Scientist: The target is D-glycero-beta-D-manno-heptose 1,7-bisphosphate 7-phosphatase from Shewanella xiamenensis.

Target sequence: MKVVFLDRDGVINVEKNYLYKIEDFEFVDGVIPALKSLKSEGFSFVVITNQAGIGRGYYTEEQYHTLTRYYLDILQREGIEVLKVYFCPHHPLKGVGKYLMDCSCRKPNPGMLLEAQVAFNINMSESIMFGDKISDILAAKAANVGRSILLRSGHPLCEDDLVVADAVYDSLIDYTTKHGY

Starting nanobody: QVKLEESGGGSVQTGGSLRLTCAASGRTSKTATYGWFRQAPGKEREFVSGIILVVGLTGYADSVKGRFTISRDNAKNTVDLQMNSLKPEDTAIYYCAASQDVDISKDPDEWDYWGQGTQVTVSS

Structure prediction before any mutation:
């Protein structure tokens, strides 16, 4: 099984800084057609997201799950099934209570990717990671994901020194358009 | 904990140059990213520049791009900010910051450790 691993914020949805409300959720332009193109190439989908807003007390796991169900229902109605969403609510310094943890799941640690690999018997060398932060790329490399792609649709980065990723595109639809899907 | 100490601040005329240095000490082994912020009187602390140590990736605020250069000195365990073509609007207290995150954030709340600050004054 080959998988597209997706960060959520800045890849699926427009970055809104600790987004948790359905009314604030907005898909990145072209993400649904791009996911359809990737599905037609035989990829399954897994979401890998850091959600330190939970650990910092800005919103609850229940609010996070409510938002997650909302956008997954939209994707499913478009014919896009996400196998599983993995999230990390921890922060090693700013977490509150049980969320104050230097965990193995918070990206750039590969823990969520490795858990998905075991759960679905994923062929990592044929799989792709899309993220908008360097931590996404480093997590993917640590999990031996075959390609790691940086997107400019979320977090703004230095444009001249993005050599860590295998490639850089403006957004997921930019990738699928230029890659010939 | 991590301790950050800034040096190199001072007064300079418009068009001049200054070099700020941030010396890091303490438990720095988990510190992944360093940055510079500045705060002018009556304004919020704003992002200036950042560097991710493990990959050498740098970032700059639009207002300083092309004039300021952030760099790492491996031998001295310092992070420097070379400031060229200084303007009166660059007058501020400059703060060194550090984070365990490998990403450069413009939000001060995303940074874990802060220096005391060093004054930069640019006269007309």
């Amino acid at each position: 099984m080959k998988v597209v691993f997706l960060d959520r914020d800045g890849v699926i949805n427009v970055e809104k800084n600790y987004l948790y409300k359905i009314e604030d959720f907005e898909f990145v332009d072209g993400v649904i057609p791009a996911l359809k193109s990737l599905k037609s190439e035989g990829f399954s989908f897994v979401v890998i997201t850091n959600q330190a807003g939970i650990g910092r007390g800005y919103y609850t796991e229940e609010q996070y799950h409510t938002l997650t169900r909302y956008y997954l229902d939209i994707l499913q109605r478009e014919g896009i099934e996400v196998l599983k969403v993995y999230f990390c609510p921890h922060h090693p310094l700013k977490g509150v209570g049980k969320y104050l943890m230097d965990c193995s799941c918070r990206k750039p640690n590969p823990g969520m990717l490795l858990e998905a690999q075991v759960a679905f018997n994923i062929n990592m060398s044929e799989s792709i990671m899309f993220g908008d932060k360097i931590s996404d790329i480093l997590a993917a490399k640590a999990a031996n994901v075959g390609r790691s792609i940086l997107l400019r649709s979320g977090h703004p980065l230095c444009e001249d020194d993005l050599v860590v990723a295998d490639a850089v595109y403006d957004s997921l639809i930019d990738y699928t358009t230029k890659h010939g899907y | 904990q991590v301790k950050l100490e800034e040096s190199g601040g001072g007064s300079v005329q418009t068009g001049g140059s200054l070099r700020l240095t941030c010396a890091a000490s303490g438990r720095t082994s988990k510190t992944a990213t360093y940055g510079w912020f500045r705060q002018a009187p009556g304004k919020e602390r704003e992002f200036v520049s950042g560097i991710i140590l493990v990959v050498g990736l740098t970032g700059y605020a639009d207002s300083v791009k092309g004039r300021f250069t952030i760099s790492r000195d491996n031998a001295k365990n310092t992070v420097d900010l070379q400031m060229n073509s200084l303007k009166p609007e660059d007058t501020a207290i400059y703060y060194c910051a550090a984070s365990q995150d490998v990403d450069i954030s413009k939000d001060p709340d995303e940074w874990d450790y802060w220096g005391q600050g060093t004054q930069v004054t640019v006269s007309s």

Colleague: All structures and binding changes here are computed predictions, not measurements.

Scientist: Numbering each chain sequentially, the first trial combines T58N and G59H in CDR2 with D103W and E110W in CDR3. What do the original residues touch?

Colleague: Binder Thr58 and Gly59 graze target Cys158. Binder Asp103 hydrogen-bonds to Ser135 and the Ile134 backbone, while Glu110 hydrogen-bonds to target Tyr18 and forms a salt bridge with Arg56. The variant is a far poorer predicted binder, with no reliable placement. Replacing those acids with bulky rings may be responsible, but no substitution is isolated.

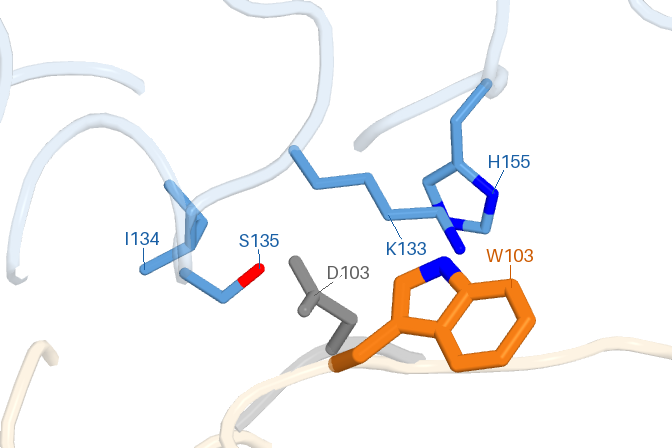
D103W, overlaid on the earlier pose near target Lys133, Ile134 and Ser135, with the old side chain gray, the new one orange and target residues blue. These views use one predicted model apiece and draw its polar contacts as dashes; only those that persist from model to model count as bonds in the text.

Scientist: What about D101R in CDR3?

Colleague: Binder Asp101 forms a salt bridge with target Arg106. Predicted affinity is much lower, and the docking becomes uncertain. Facing one arginine with another probably turns attraction into repulsion.

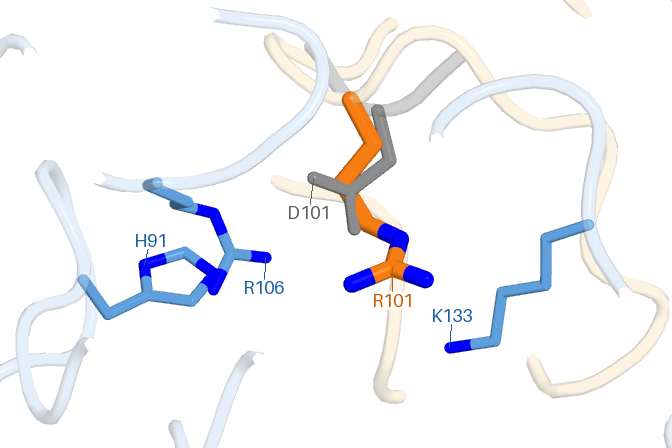
D101R with target His91, Arg106 and Lys133.

Scientist: And its neighbor, with Q100I?

Colleague: Binder Gln100 rests against target Leu93. The modelled interaction gets much stronger, so this becomes the parent sequence. Ile100 reaches His91 and Pro92 as well as Leu93, and a branched hydrocarbon likely suits this largely nonpolar loop patch better than an amide.

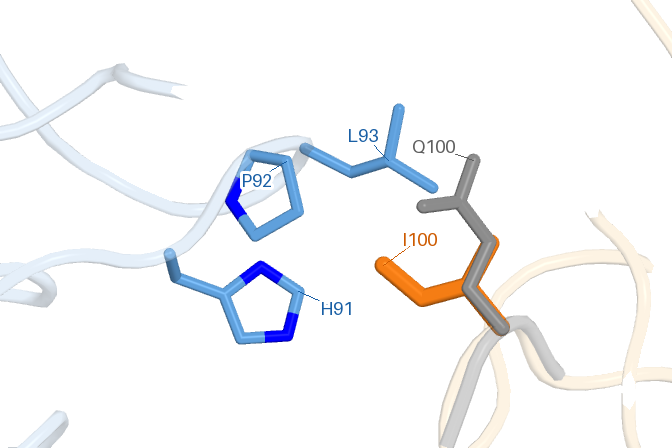
Q100I with target His91, Pro92 and Leu93.

Scientist: What does E110R do?

Colleague: Binder Glu110 pairs with target Tyr18 and Arg56. This is a much poorer predicted binder. Arg110 still touches Tyr18 and hydrogen-bonds to Asn17, but it loses the salt bridge and brings positive charge near target Lys133, which probably outweighs the new bond.

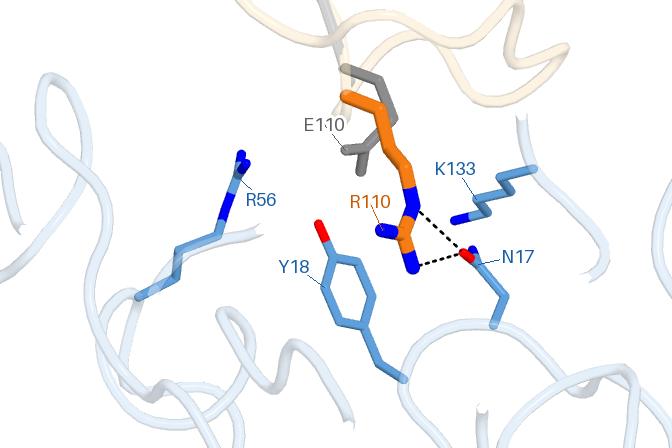
E110R with target Asn17, Tyr18, Arg56 and Lys133.

Scientist: How about S105N, also in CDR3?

Colleague: Binder Ser105 only brushes target His155. Predicted affinity is far lower. Asn105 gains a hydrogen bond to the target's Pro156 backbone, but binder Glu110 loses its salt bridge and Ile100 loses target His91. The new contact may pull the loop away from more valuable ones.

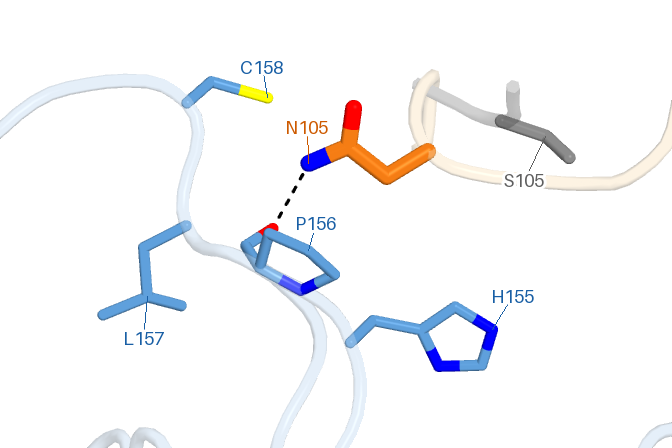
S105N with target His155, Pro156, Leu157 and Cys158.

Scientist: And D109L, further along that loop?

Colleague: Binder Asp109 uses its backbone to hydrogen-bond with target Arg56 and Lys94. The modelled interaction gets much weaker. Leu109 keeps those bonds, so the contacts don't explain it. Perhaps a bulky, greasy side chain is ill suited to this polar setting.

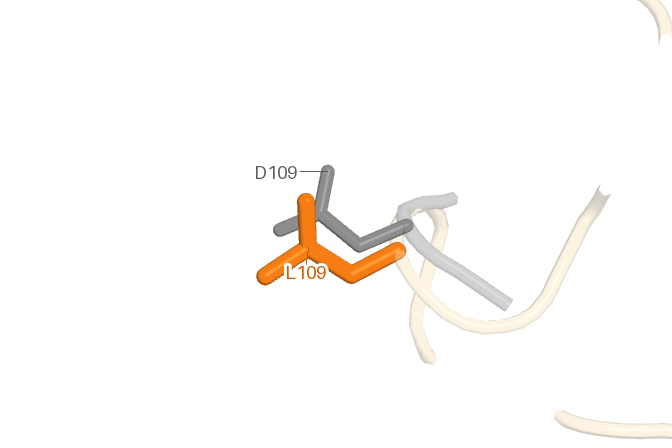
D109L, with no target residue close enough to draw.

Scientist: Suppose G59Y, S105T, D107N and Y113R come together?

Colleague: Binder Gly59, Ser105 and Asp107 lightly touch target Cys158, His155 and Asn17, respectively, and Tyr113 in CDR3 lies against Leu93. Predicted affinity is lower. Tyr59 meets Cys158 and hydrogen-bonds to Asp161, but the other new residues make no lasting contact. Losing the ring beside Leu93 may contribute, though the effects can't be separated.

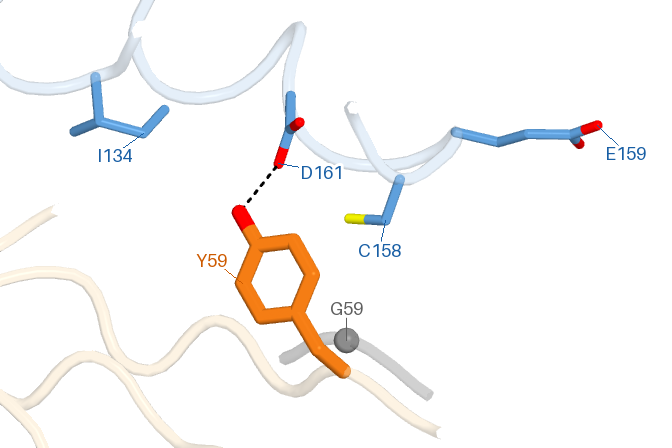
G59Y with target Ile134, Cys158, Glu159 and Asp161.

Scientist: What happens with K106D in CDR3?

Colleague: Binder Lys106 leans on target Pro156. The variant is a better predicted binder and becomes the parent sequence. Asp106 has no persistent target contact, while binder Ile104 now meets Cys158 and Leu57 loses Asp160. The benefit may be indirect, through how the loop settles.

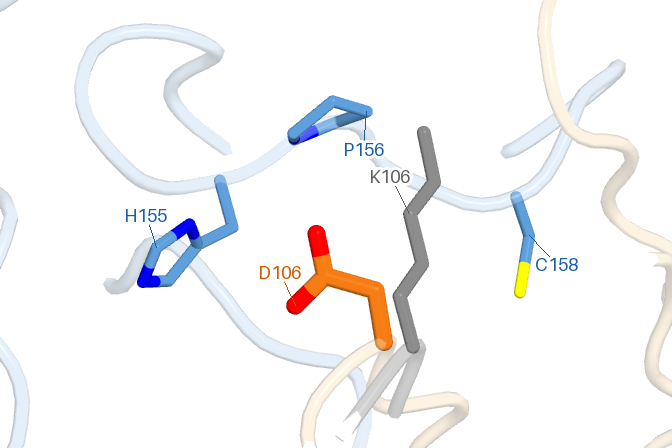
K106D with target His155, Pro156 and Cys158.

Scientist: And Y113L?

Colleague: Binder Tyr113 sits against target Leu93. The modelled interaction gets far weaker. Leu113 doesn't hold that contact, and a backbone hydrogen bond between binder Thr58 and target Glu159 also goes. Being hydrophobic seems insufficient here, and an aromatic ring's reach and broad face may matter.

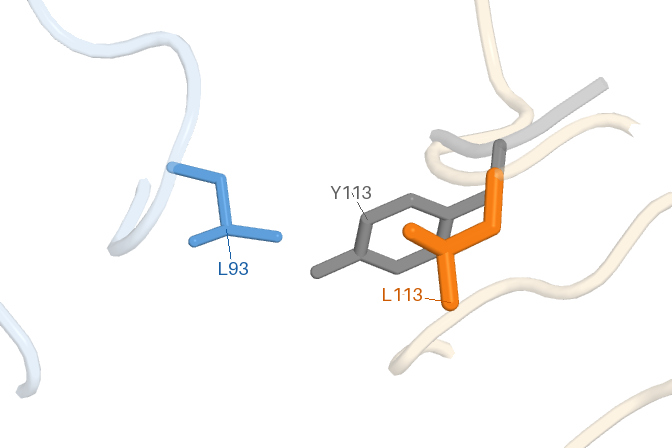
Y113L with target Leu93.

Scientist: What of D101E, D106E, D109F and E110L together?

Colleague: Binder Asp101 pairs with target Arg106, Asp106 has no regular partner, Asp109's backbone bonds to Arg56 and Lys94, and Glu110 holds Tyr18 and Arg56. Predicted affinity is much lower, with no dependable binding arrangement. Putting nonpolar groups beside those basic target residues is a plausible cause, but only one of several.

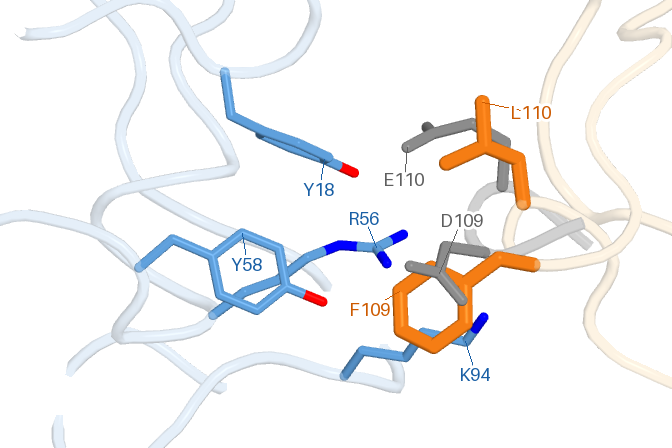
D109F and E110L with target Tyr18, Arg56, Tyr58 and Lys94.

Scientist: How does K30R in CDR1 fare alongside I104M, W111Y and Y113W in CDR3?

Colleague: Binder Lys30 forms a salt bridge with target Asp102, Ile104 touches Cys158, Trp111's backbone bonds to Lys94, and Tyr113 contacts Leu93. The modelled interaction gets stronger, and all four enter the parent sequence. Each position keeps its partner, and Met104 also reaches target Leu157, although binder Thr58 and Asp109 lose their backbone bonds to Glu159 and Lys94. Extra nonpolar contact may help, but no single substitution can take the credit.

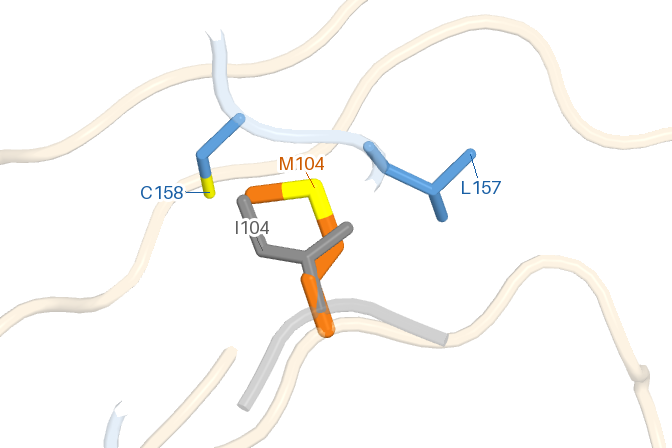
I104M with target Leu157 and Cys158.

Scientist: What about E110F?

Colleague: Binder Glu110 still engages target Tyr18 and Arg56. The result is a poorer predicted binder. Phe110 only skims Arg56 and Lys94, while binder Asp109 takes over the hydrogen bond and salt bridge. That handover may cushion the loss, and it suggests this site favors an acid.

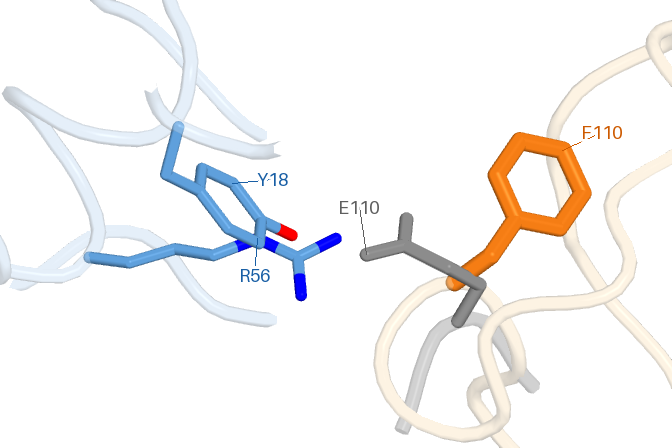
E110F with target Tyr18 and Arg56.

Scientist: And G59I, I100A, D103S and E110D in one trial?

Colleague: Binder Gly59 grazes target Leu157 and Cys158, Ile100 covers Pro92 and Leu93, Asp103 bonds to Ile134 and Ser135, and Glu110 to Tyr18 and Arg56. Predicted affinity is far lower, and no trustworthy complex emerges. The shortened side chains may fall short of their partners, or Ile59 may crowd the site.

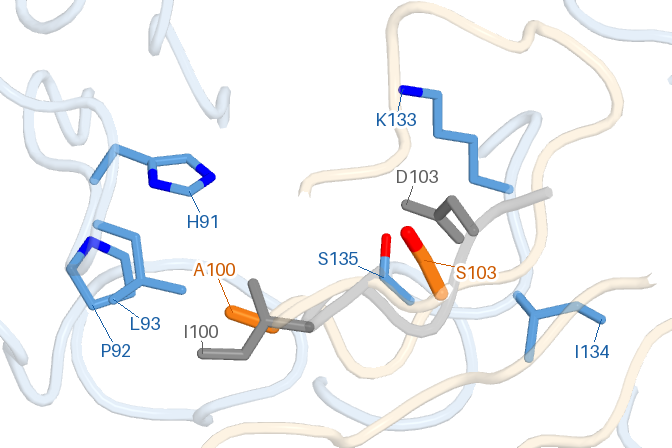
D103S and I100A with target His91, Pro92, Leu93, Lys133, Ile134 and Ser135.

Scientist: What if Y111W restores the original residue?

Colleague: Binder Tyr111 hydrogen-bonds to target Lys94 through its backbone. Predicted affinity is about the same, and the parent sequence keeps tyrosine. Trp111 makes the same bond, so either ring seems to serve, and the earlier gain probably comes from the accompanying substitutions.

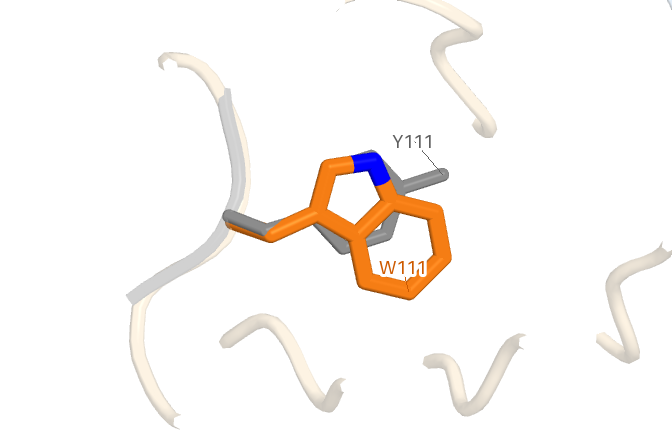
Y111W, with no target residue near enough to show.

Scientist: How about L57F in CDR2 with D101N, D103E and D109N?

Colleague: Binder Leu57 nestles among target Ile134, Cys158, Asp160, Val163 and Val164. Binder Asp101 pairs with Arg106, Asp103 bonds to Ile134 and Ser135, and Asp109's backbone to Arg56. The modelled interaction gets much weaker. Phe57 trades Cys158 for Asp161, Asn101 reduces the salt bridge to a hydrogen bond, and Glu103 loses the bonds to the target backbone. Asn109 adds a backbone bond to Lys94, but binder Lys65 loses its salt bridge with Glu159. Several losses probably add up.

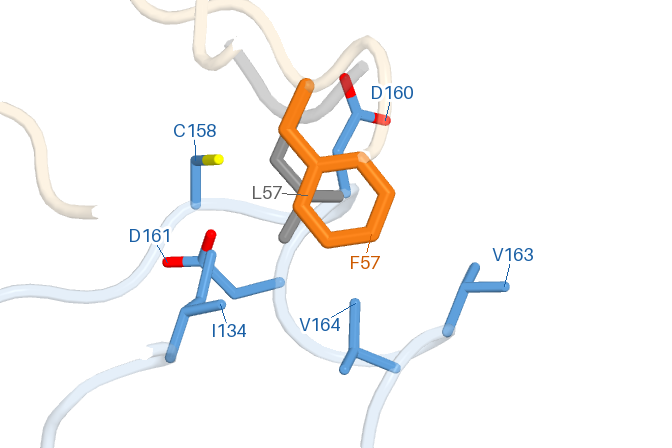
L57F with target Ile134, Cys158, Asp160, Asp161, Val163 and Val164.

Scientist: And D109S alone?

Colleague: Binder Asp109 contacts target Arg56 through its backbone. The modelled interaction is essentially unchanged, so the parent sequence stays. Ser109 keeps that bond. Given leucine's result, being small and polar may matter more here than being charged.

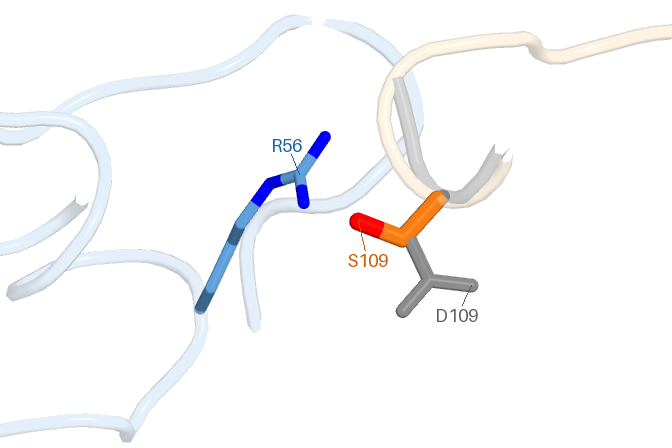
D109S with target Arg56.

Scientist: What does I100W do?

Colleague: Binder Ile100 lies against target Pro92 and Leu93. Predicted affinity is lower. Trp100 keeps both and adds target Asp102, so lost contacts aren't the explanation. The large ring may simply fit less comfortably.

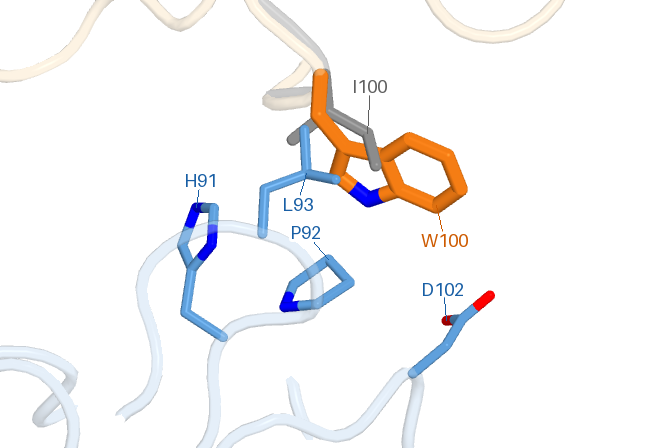
I100W with target His91, Pro92, Leu93 and Asp102.

Scientist: Which design is best overall?

Colleague: The one carrying K30R, Q100I, I104M, K106D, W111Y and Y113W. It is a far better predicted binder than the start, with a confidently modelled interface.

Final sequence: QVKLEESGGGSVQTGGSLRLTCAASGRTSRTATYGWFRQAPGKEREFVSGIILVVGLTGYADSVKGRFTISRDNAKNTVDLQMNSLKPEDTAIYYCAASIDVDMSDDPDEYDWWGQGTQVTVSS

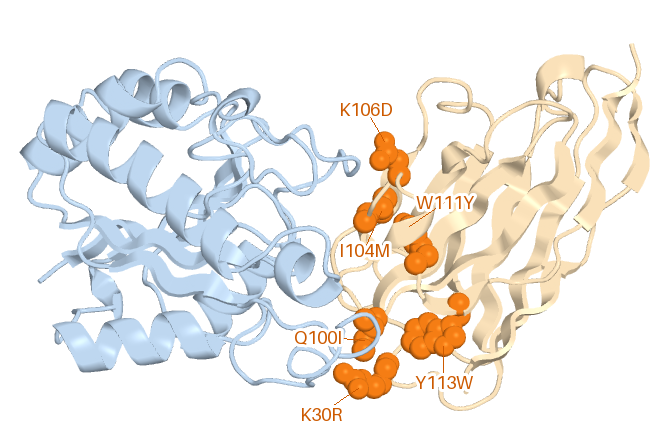
The final complex, with the target pale blue, the binder pale orange and side chains that differ from the start as orange spheres.

Scientist: So what does this target want from a binder?

Colleague: The predictions favor acids at binder positions 101 and 110, facing target Arg106 and Arg56. At the target's Pro92 and Leu93 patch, they favor a medium-sized hydrophobic residue at binder position 100 and an aromatic one at 113. Position 109 appears to want something small and polar, 111 accepts tyrosine or tryptophan, and 106 does better with aspartate than lysine.

Other contacts are not tested in isolation. Binder Asp103 hydrogen-bonds at target Ile134 and Ser135, Leu57, Val102 and Met104 supply nonpolar contact, and Arg30 and Lys65 pair with target Asp102 and Glu159.

The predictions argue against positive charge at binder positions 101 and 110, leucine at 109 or 113, and tryptophan at 100. They also disfavor asparagine at 105, where a new hydrogen bond comes at the cost of established contacts.